Side-chain requirements of a minibinder against a Bacillaceae SRPBCC family protein

The surface covered by the binder, on an SRPBCC family protein from Bacillaceae, consisted mainly of several largely nonpolar loops and a neighbouring helix bearing polar and charged side chains. The 80-residue minibinder lay across it with its N-terminal loop and first two helices. All structures and binding outcomes described here were computed, and none was measured.

Target sequence: MFSGEFTYETTIHDKKEDVWEFFLYTSNLEKLSGFPKVKVVDGERTEEGETIQLQIKGGLVSPVWKARITEVNEGNYFIDKGEKLPFPFITWQHIHRFIEEDNMTIMKDEVAYTSWLPPAVVKTGLKQMFKDREKKIKTIFS

Starting binder sequence: DEEMSEEDFRQLRDFLISYVAYFFKRLDDGEADDEDYEDIIEFLEGLAEFARENRDKNPNWAYVYELTKAFLQLVRRYNQ

Predicted complex (target, then binder):
Amino acid sequence: MFSGEFTYETTIHDKKEDVWEFFLYTSNLEKLSGFPKVKVVDGERTEEGETIQLQIKGGLVSPVWKARITEVNEGNYFIDKGEKLPFPFITWQHIHRFIEEDNMTIMKDEVAYTSWLPPAVVKTGLKQMFKDREKKIKTIFS
Amino acid sequence: DEEMSEEDFRQLRDFLISYVAYFFKRLDDGEADDEDYEDIIEFLEGLAEFARENRDKNPNWAYVYELTKAFLQLVRRYNQ
Repeated sequence: MFSGEFTYETTIHDKKEDVWEFFLYTSNLEKLSGFPKVKVVDGERTEEGETIQLQIKGGLVSPVWKARITEVNEGNYFIDKGEKLPFPFITWQHIHRFIEEDNMTIMKDEVAYTSWLPPAVVKTGLKQMFKDREKKIKTIFS
Repeated sequence: DEEMSEEDFRQLRDFLISYVAYFFKRLDDGEADDEDYEDIIEFLEGLAEFARENRDKNPNWAYVYELTKAFLQLVRRYNQ
């Protein structure tokens, strides 16, 4: 078992208020998925104490990602914690931060995890996932 | 201290195959850049090394090692 941390930063050319509103709704999470693709199977809105359940698509297996929203600081950040996780993750905590700079939004993803795989391997997979999400975000907020 | 399950290994192999397939799709579409190549190479090299270190402990790791090596050779040949 390995512990690791990962951060990713995306610049979005829109006001923080609009970006925040977009990320509150789980139907929009499906629009943001590139690789891997995800389907929302439960949960409609990011609210403290609620769960969101995703299914990872595209392969022969479709593992579940179930997360609980443990904290919401309106307009600034929300935190989720994994309750059911796909390989390689054993534990997962993800802080979604939104920072306004000029007329843009800096979105920071801060992940802390434990996993079956070493951080050097896990980070490359996470980078691909967030890089693809970034491309989808930039298409939507173009 | 629990071992990876057979389901965990299925998910690993499925992700490995899917990621390589995704890379080649982007390559065929003319959308893969040097960073995409460097990222998948780093993933494959790291996974191969980890699988190699564990192949004597579980035949699933031996299988992952051989599969990952084959993909690494394939990606190196067809990058760009």

Residues are numbered along each chain, and every edit refers to the binder. Each variant was built from and compared with the template, the best design up to that point.

F43->V with L47->R left a far weaker predicted binder. In helix 2, F43 had rested on target V121 and T124, and L47 had grazed target L117 and V121. The variant could not be placed reliably on the target, so its contacts were unknown. A charge in this largely nonpolar region was a plausible cause, although the smaller valine may have contributed.

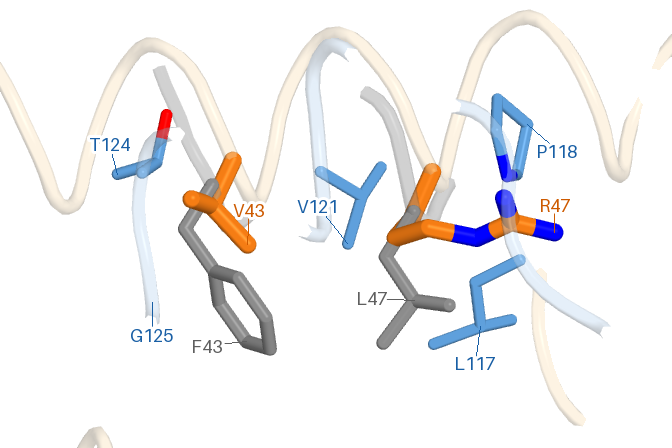
F43->V and L47->R near target L117, V121 and T124, with old side chains in gray, new ones in orange and target residues in blue. The close-ups each come from a single predicted structure, whose polar contacts are dashed; the text follows the consensus of the predictions, so the two can differ.

For D14->T with E35->Q, the prediction was a large loss of affinity. D14, in helix 1, had hydrogen-bonded to the backbone of target L60 and V61, whereas threonine only lay against target G59 and V61. In helix 2, the neutral glutamine gave up the salt bridge from E35 to target K127. Either loss could have mattered.

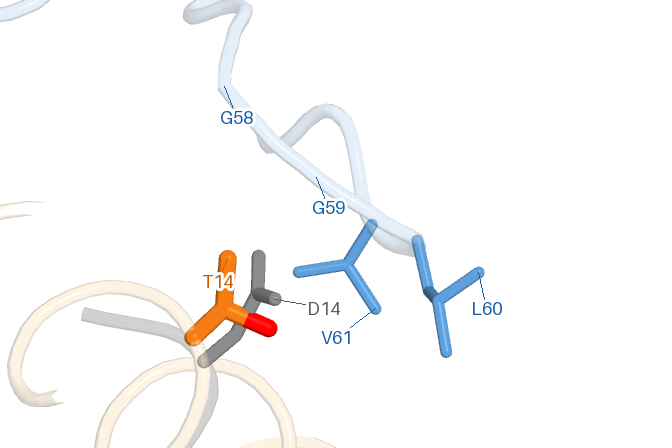
D14->T beside target G59, L60 and V61.

The mutant carrying D14->F and F50->N was expected to bind far less avidly than the template. F14 touched target L60 but had no side-chain group to accept backbone hydrogen bonds. F50, in helix 2, had covered target F2, L117 and P118, and the small, polar asparagine reached only P118.

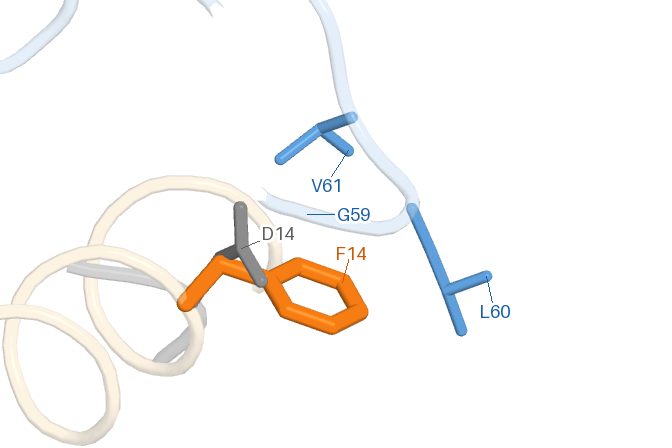
D14->F beside target G59, L60 and V61.

Following E3->V and M4->L, the modelled complex was about equally stable. In the N-terminal loop, E3 had only brushed target W116, and valine made no lasting contact. L4 kept methionine's contact with target F87 but lost W116, suggesting some latitude at this end of the binder.

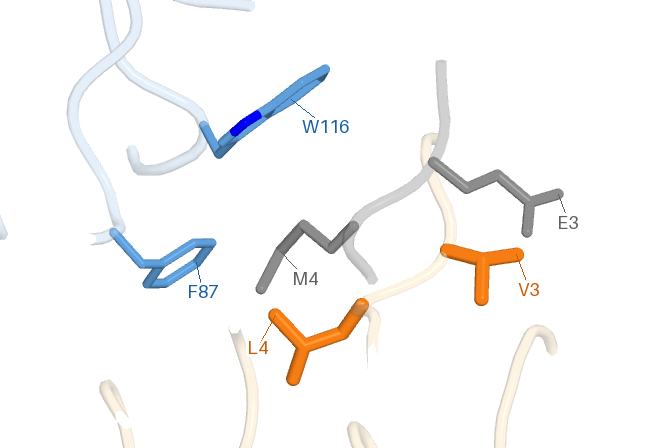
M4->L and E3->V near target F87 and W116.

M4->F with D14->N made the binder much weaker in the prediction. F4 met target F87 and W116 as methionine had, but N14 lost the backbone hydrogen bonds and touched only target V61. Since asparagine is close to aspartate in shape, this pointed to a need for the carboxylate, a strong acceptor for backbone NH groups, although the edit was not isolated.

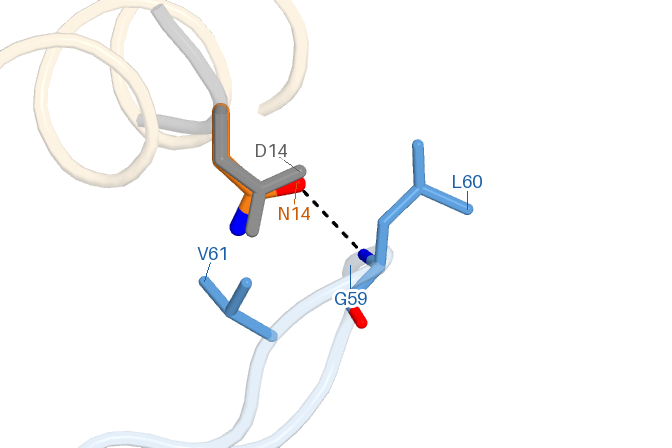
D14->N beside target G59, L60 and V61.

E35->R with F43->Q brought a large predicted drop in affinity. Arginine replaced the salt bridge to target K127 with no stable contact, as might be expected of a positive charge near lysines. Q43 hydrogen-bonded to target T124 and the backbone of V121 and G125. These bonds evidently did not offset the lost charge pair, the lost nonpolar ring, or both.

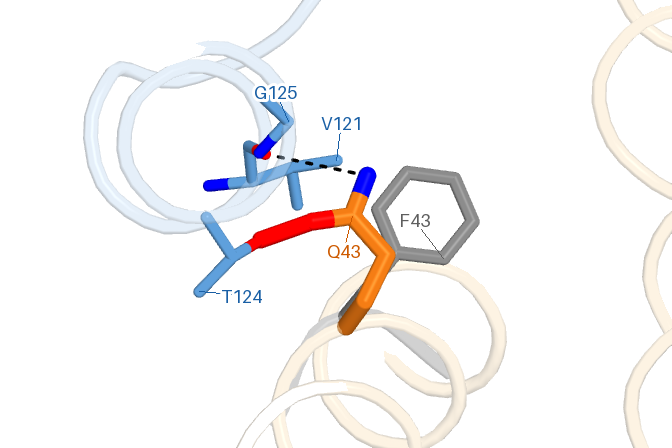
F43->Q beside target V121, T124 and G125.

With D14->F and R26->W, the binder was predicted to hold the target far less avidly. In helix 1, tryptophan removed a positive charge near target K135 and settled against target F35 and Q128, but binder Y19 and Y22 lost their hydrogen bonds. F14 lay along target G58, G59 and V61 without bonding to the backbone, a defect shared by every replacement of D14.

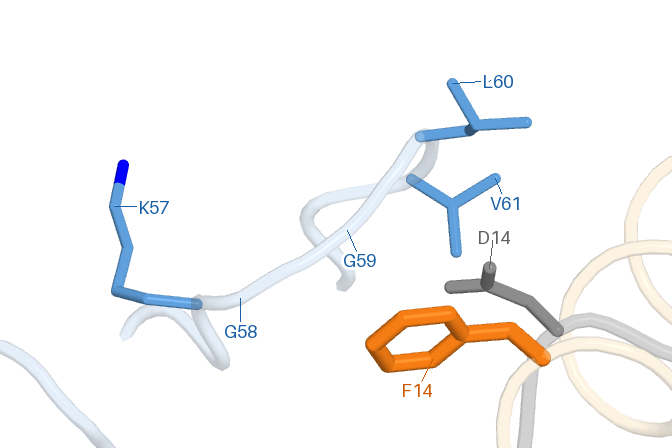
D14->F beside target G58, G59, L60 and V61.

After Y19->F and Y22->D in helix 1, the computed stability of the complex was essentially unchanged. F19 still lay against target F35 and Q128, without the hydrogen bond to Q128. D22 still touched target F35 but exchanged a hydrogen bond to target D132 for an approach between like charges. Neither hydroxyl appeared essential.

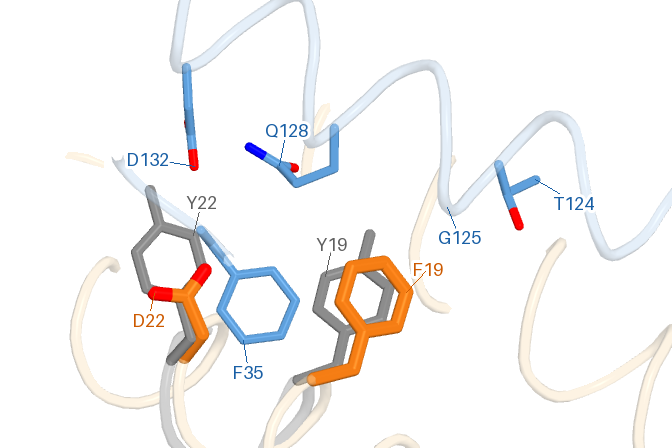
Y19->F and Y22->D near target F35, Q128 and D132.

E3->Q with F43->W gave a binder predicted to be about as good as the template. Q3 grazed target W116 as glutamate had, and W43 retained the contacts with target V121 and T124. The site thus seemed to accommodate a larger ring without rewarding it.

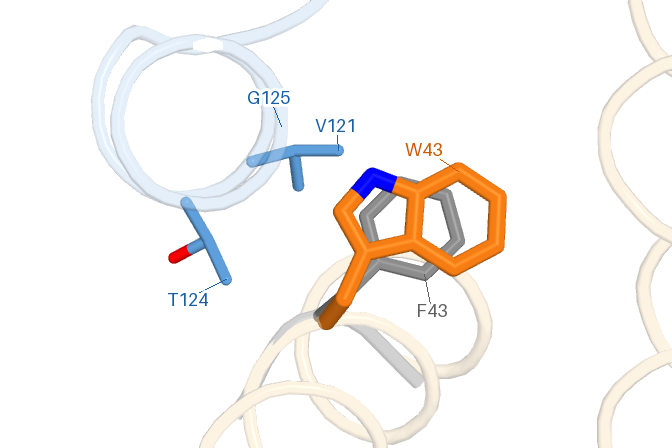
F43->W beside target V121, T124 and G125.

For E2->D with F71->Y, no appreciable change in affinity was predicted. Either acid at binder position 2 only skimmed target W116, and neither ring at position 71, in helix 3, engaged the target. Both edits were conservative and peripheral.

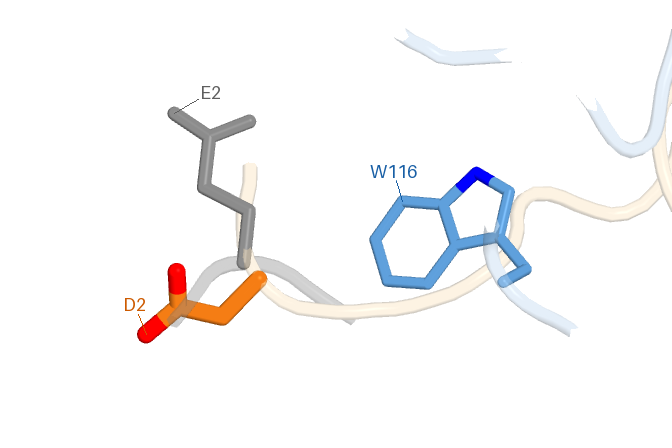
E2->D near target W116.

The mutant with D8->Q and Y19->G was expected to bind much as the template did. In helix 1, the longer Q8 added target W116 to aspartate's contact with F87. Glycine gave up the hydrogen bond to target Q128 and nearly all contact with target F35. Either Y19 contributed little or the two edits offset each other.

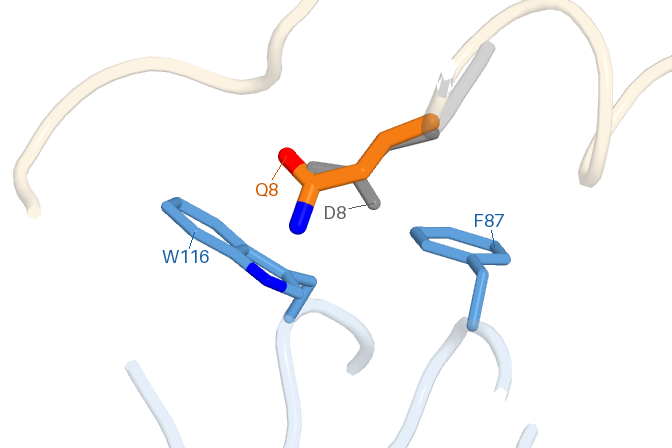
D8->Q near target F87 and W116.

Following D36->Y and E42->S in helix 2, the modelled complex was less stable. Tyrosine leaned on target Q128 and hydrogen-bonded to target D132, but could not maintain the salt bridge from D36 to target K131. The shorter S42 largely withdrew from target T124. The new contacts apparently did not make up for these losses.

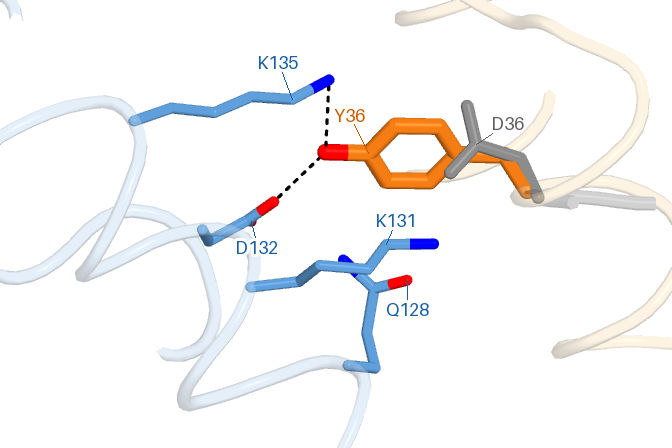
D36->Y near target Q128, K131 and D132.

S18->G with F43->I left a stronger predicted binder, which became the template. Both residues touched less than before: G18, in helix 1, only grazed target F35, and I43 kept target T124 but not V121. Elsewhere, binder Y22 reached target G34, D33 formed a salt bridge with target K131, and D36 hydrogen-bonded to target Q128, while Y19 left Q128. The smaller side chains may have let the helices settle differently, but neither edit could be credited alone.

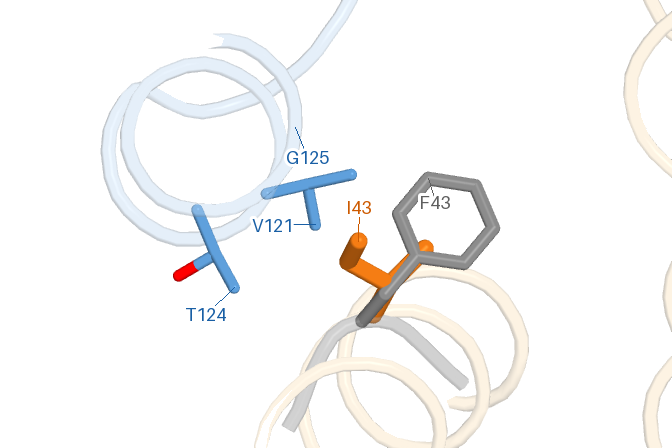
F43->I beside target V121, T124 and G125.

For D36->I with G46->V, a loss of affinity was predicted. In helix 2, valine filled out glycine's faint contact with target V121 and also met P118 and A120. Isoleucine, however, lost both the hydrogen bond to target Q128 and the salt bridge to K131, and binder D33 lost its bridge too. The damage to this polar network probably outweighed any added packing, unless valine itself crowded the site.

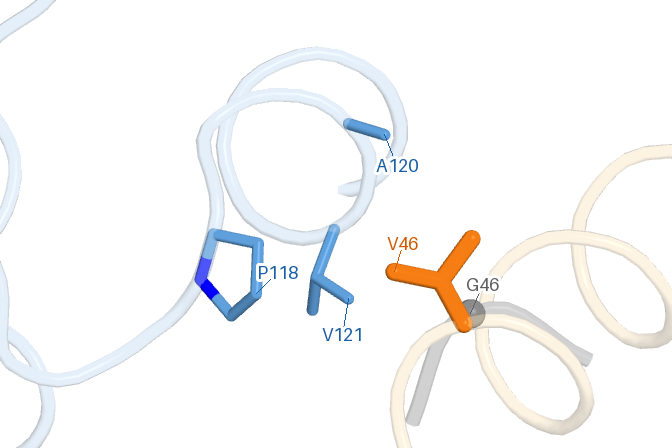
G46->V beside target P118, A120 and V121.

The mutant carrying D33->Q and D36->G was expected to bind less avidly than the template. Both aspartates, D33 in the loop before helix 2, had paired with target K131. Q33 made no persistent contact and G36 scarcely reached target Q128. Binder D39 took up a salt bridge to K131, but this apparently could not replace the acids removed.

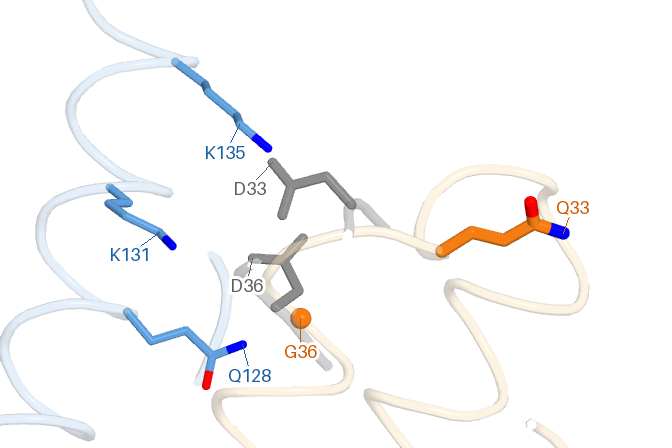
D36->G and D33->Q near target Q128, K131 and K135.

Following F15->L and L27->A in helix 1, the modelled complex was more stable, and both edits were carried into the template. Where F15 had contacted only target F35, leucine lay against both F35 and F87, perhaps because its branched side chain fitted the two rings better. Position 27 had no sustained target contact before or after, although an indirect effect could not be excluded.

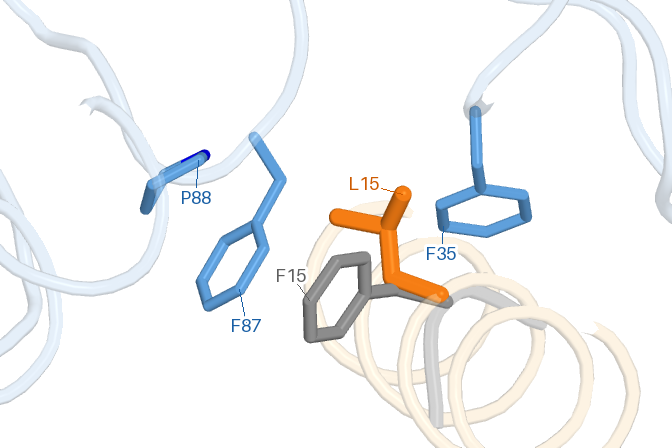
F15->L near target F35, F87 and P88.

Y22->W with E35->I weakened the binder in the prediction. Tryptophan kept target F35 and gained Q128 but lost G34 and D132. Isoleucine still touched target K131 but lost the salt bridges to K127 and K131, and binder D8 and L15 no longer met target F87. Since a variant with D22 had been tolerated, the missing charge or tryptophan's bulk was a likelier cause than the missing hydroxyl.

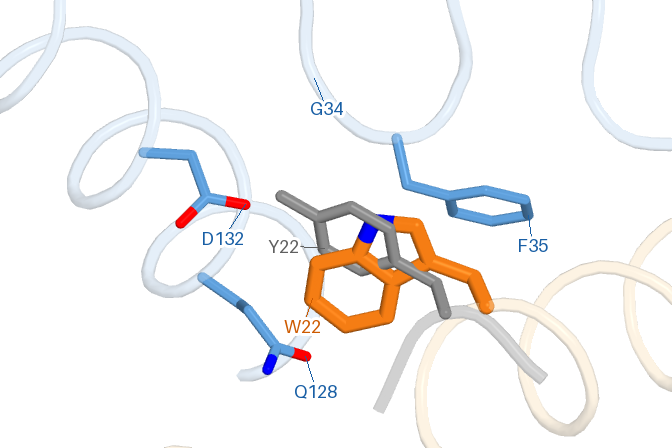
Y22->W near target G34, F35, Q128 and D132.

For D8->M with Y19->G, predicted affinity stayed about the same. Methionine, like glutamine earlier, extended the contact at position 8 from target F87 to W116, while glycine again gave up most of the contact with target F35. This reinforced the inference that the ring of Y19 was dispensable, at least alongside a longer residue at position 8.

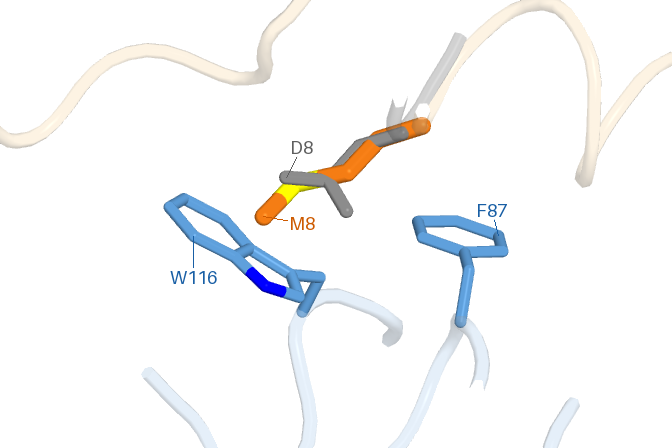
D8->M near target F87 and W116.

The mutant with M4->L and D34->E was expected to bind about as avidly as the template. Leucine here preserved both of methionine's contacts, with target F87 and W116, and neither acid at binder position 34, in helix 2, engaged the target.

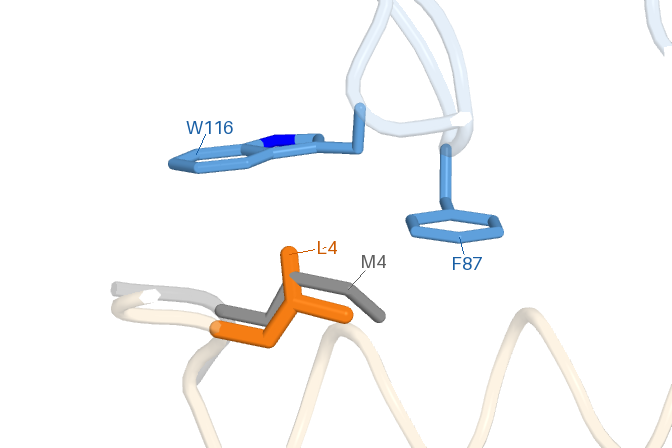
M4->L near target F87 and W116.

The best design overall therefore combined F15->L, S18->G, L27->A and F43->I. It was predicted to bind far better than the starting design, with a confidently modelled interface.

Final binder sequence: DEEMSEEDFRQLRDLLIGYVAYFFKRADDGEADDEDYEDIIEILEGLAEFARENRDKNPNWAYVYELTKAFLQLVRRYNQ

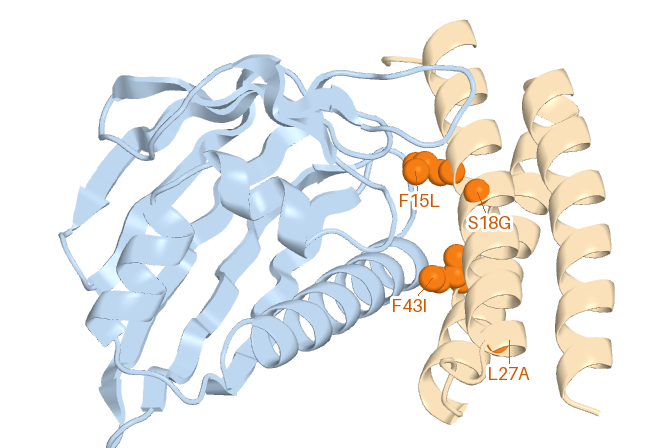
The final complex, with the target in pale blue, the binder in pale orange and side chains that differ from the start as orange spheres.

Although paired edits limited what could be assigned to any one residue, the predictions favored a binder with polar anchors on either side of a nonpolar centre. One anchor was D14, bonded to the backbone of target L60 and V61. The other was the acidic cluster of D33, E35, D36 and D39, facing target K127, Q128 and K131. Every variant that replaced D14, D33, E35 or D36 fared worse, even when it gained other contacts.

Between these anchors, the predictions favored leucine at binder position 15 against target F35 and F87, and isoleucine at 43 against target T124 together with glycine at 18. Target F87 was also covered by binder M4, D8, Q11 and L12, and F50 supplied a large nonpolar side chain for target F2, L117 and P118. Binder positions 2, 3, 4, 8 and 19 tolerated substitution without predicted benefit. The changes to avoid, on this evidence, were removing the carboxylate at 14, neutralizing or reversing the acids facing the target's lysines, and placing polar or charged side chains at 43, 47 or 50.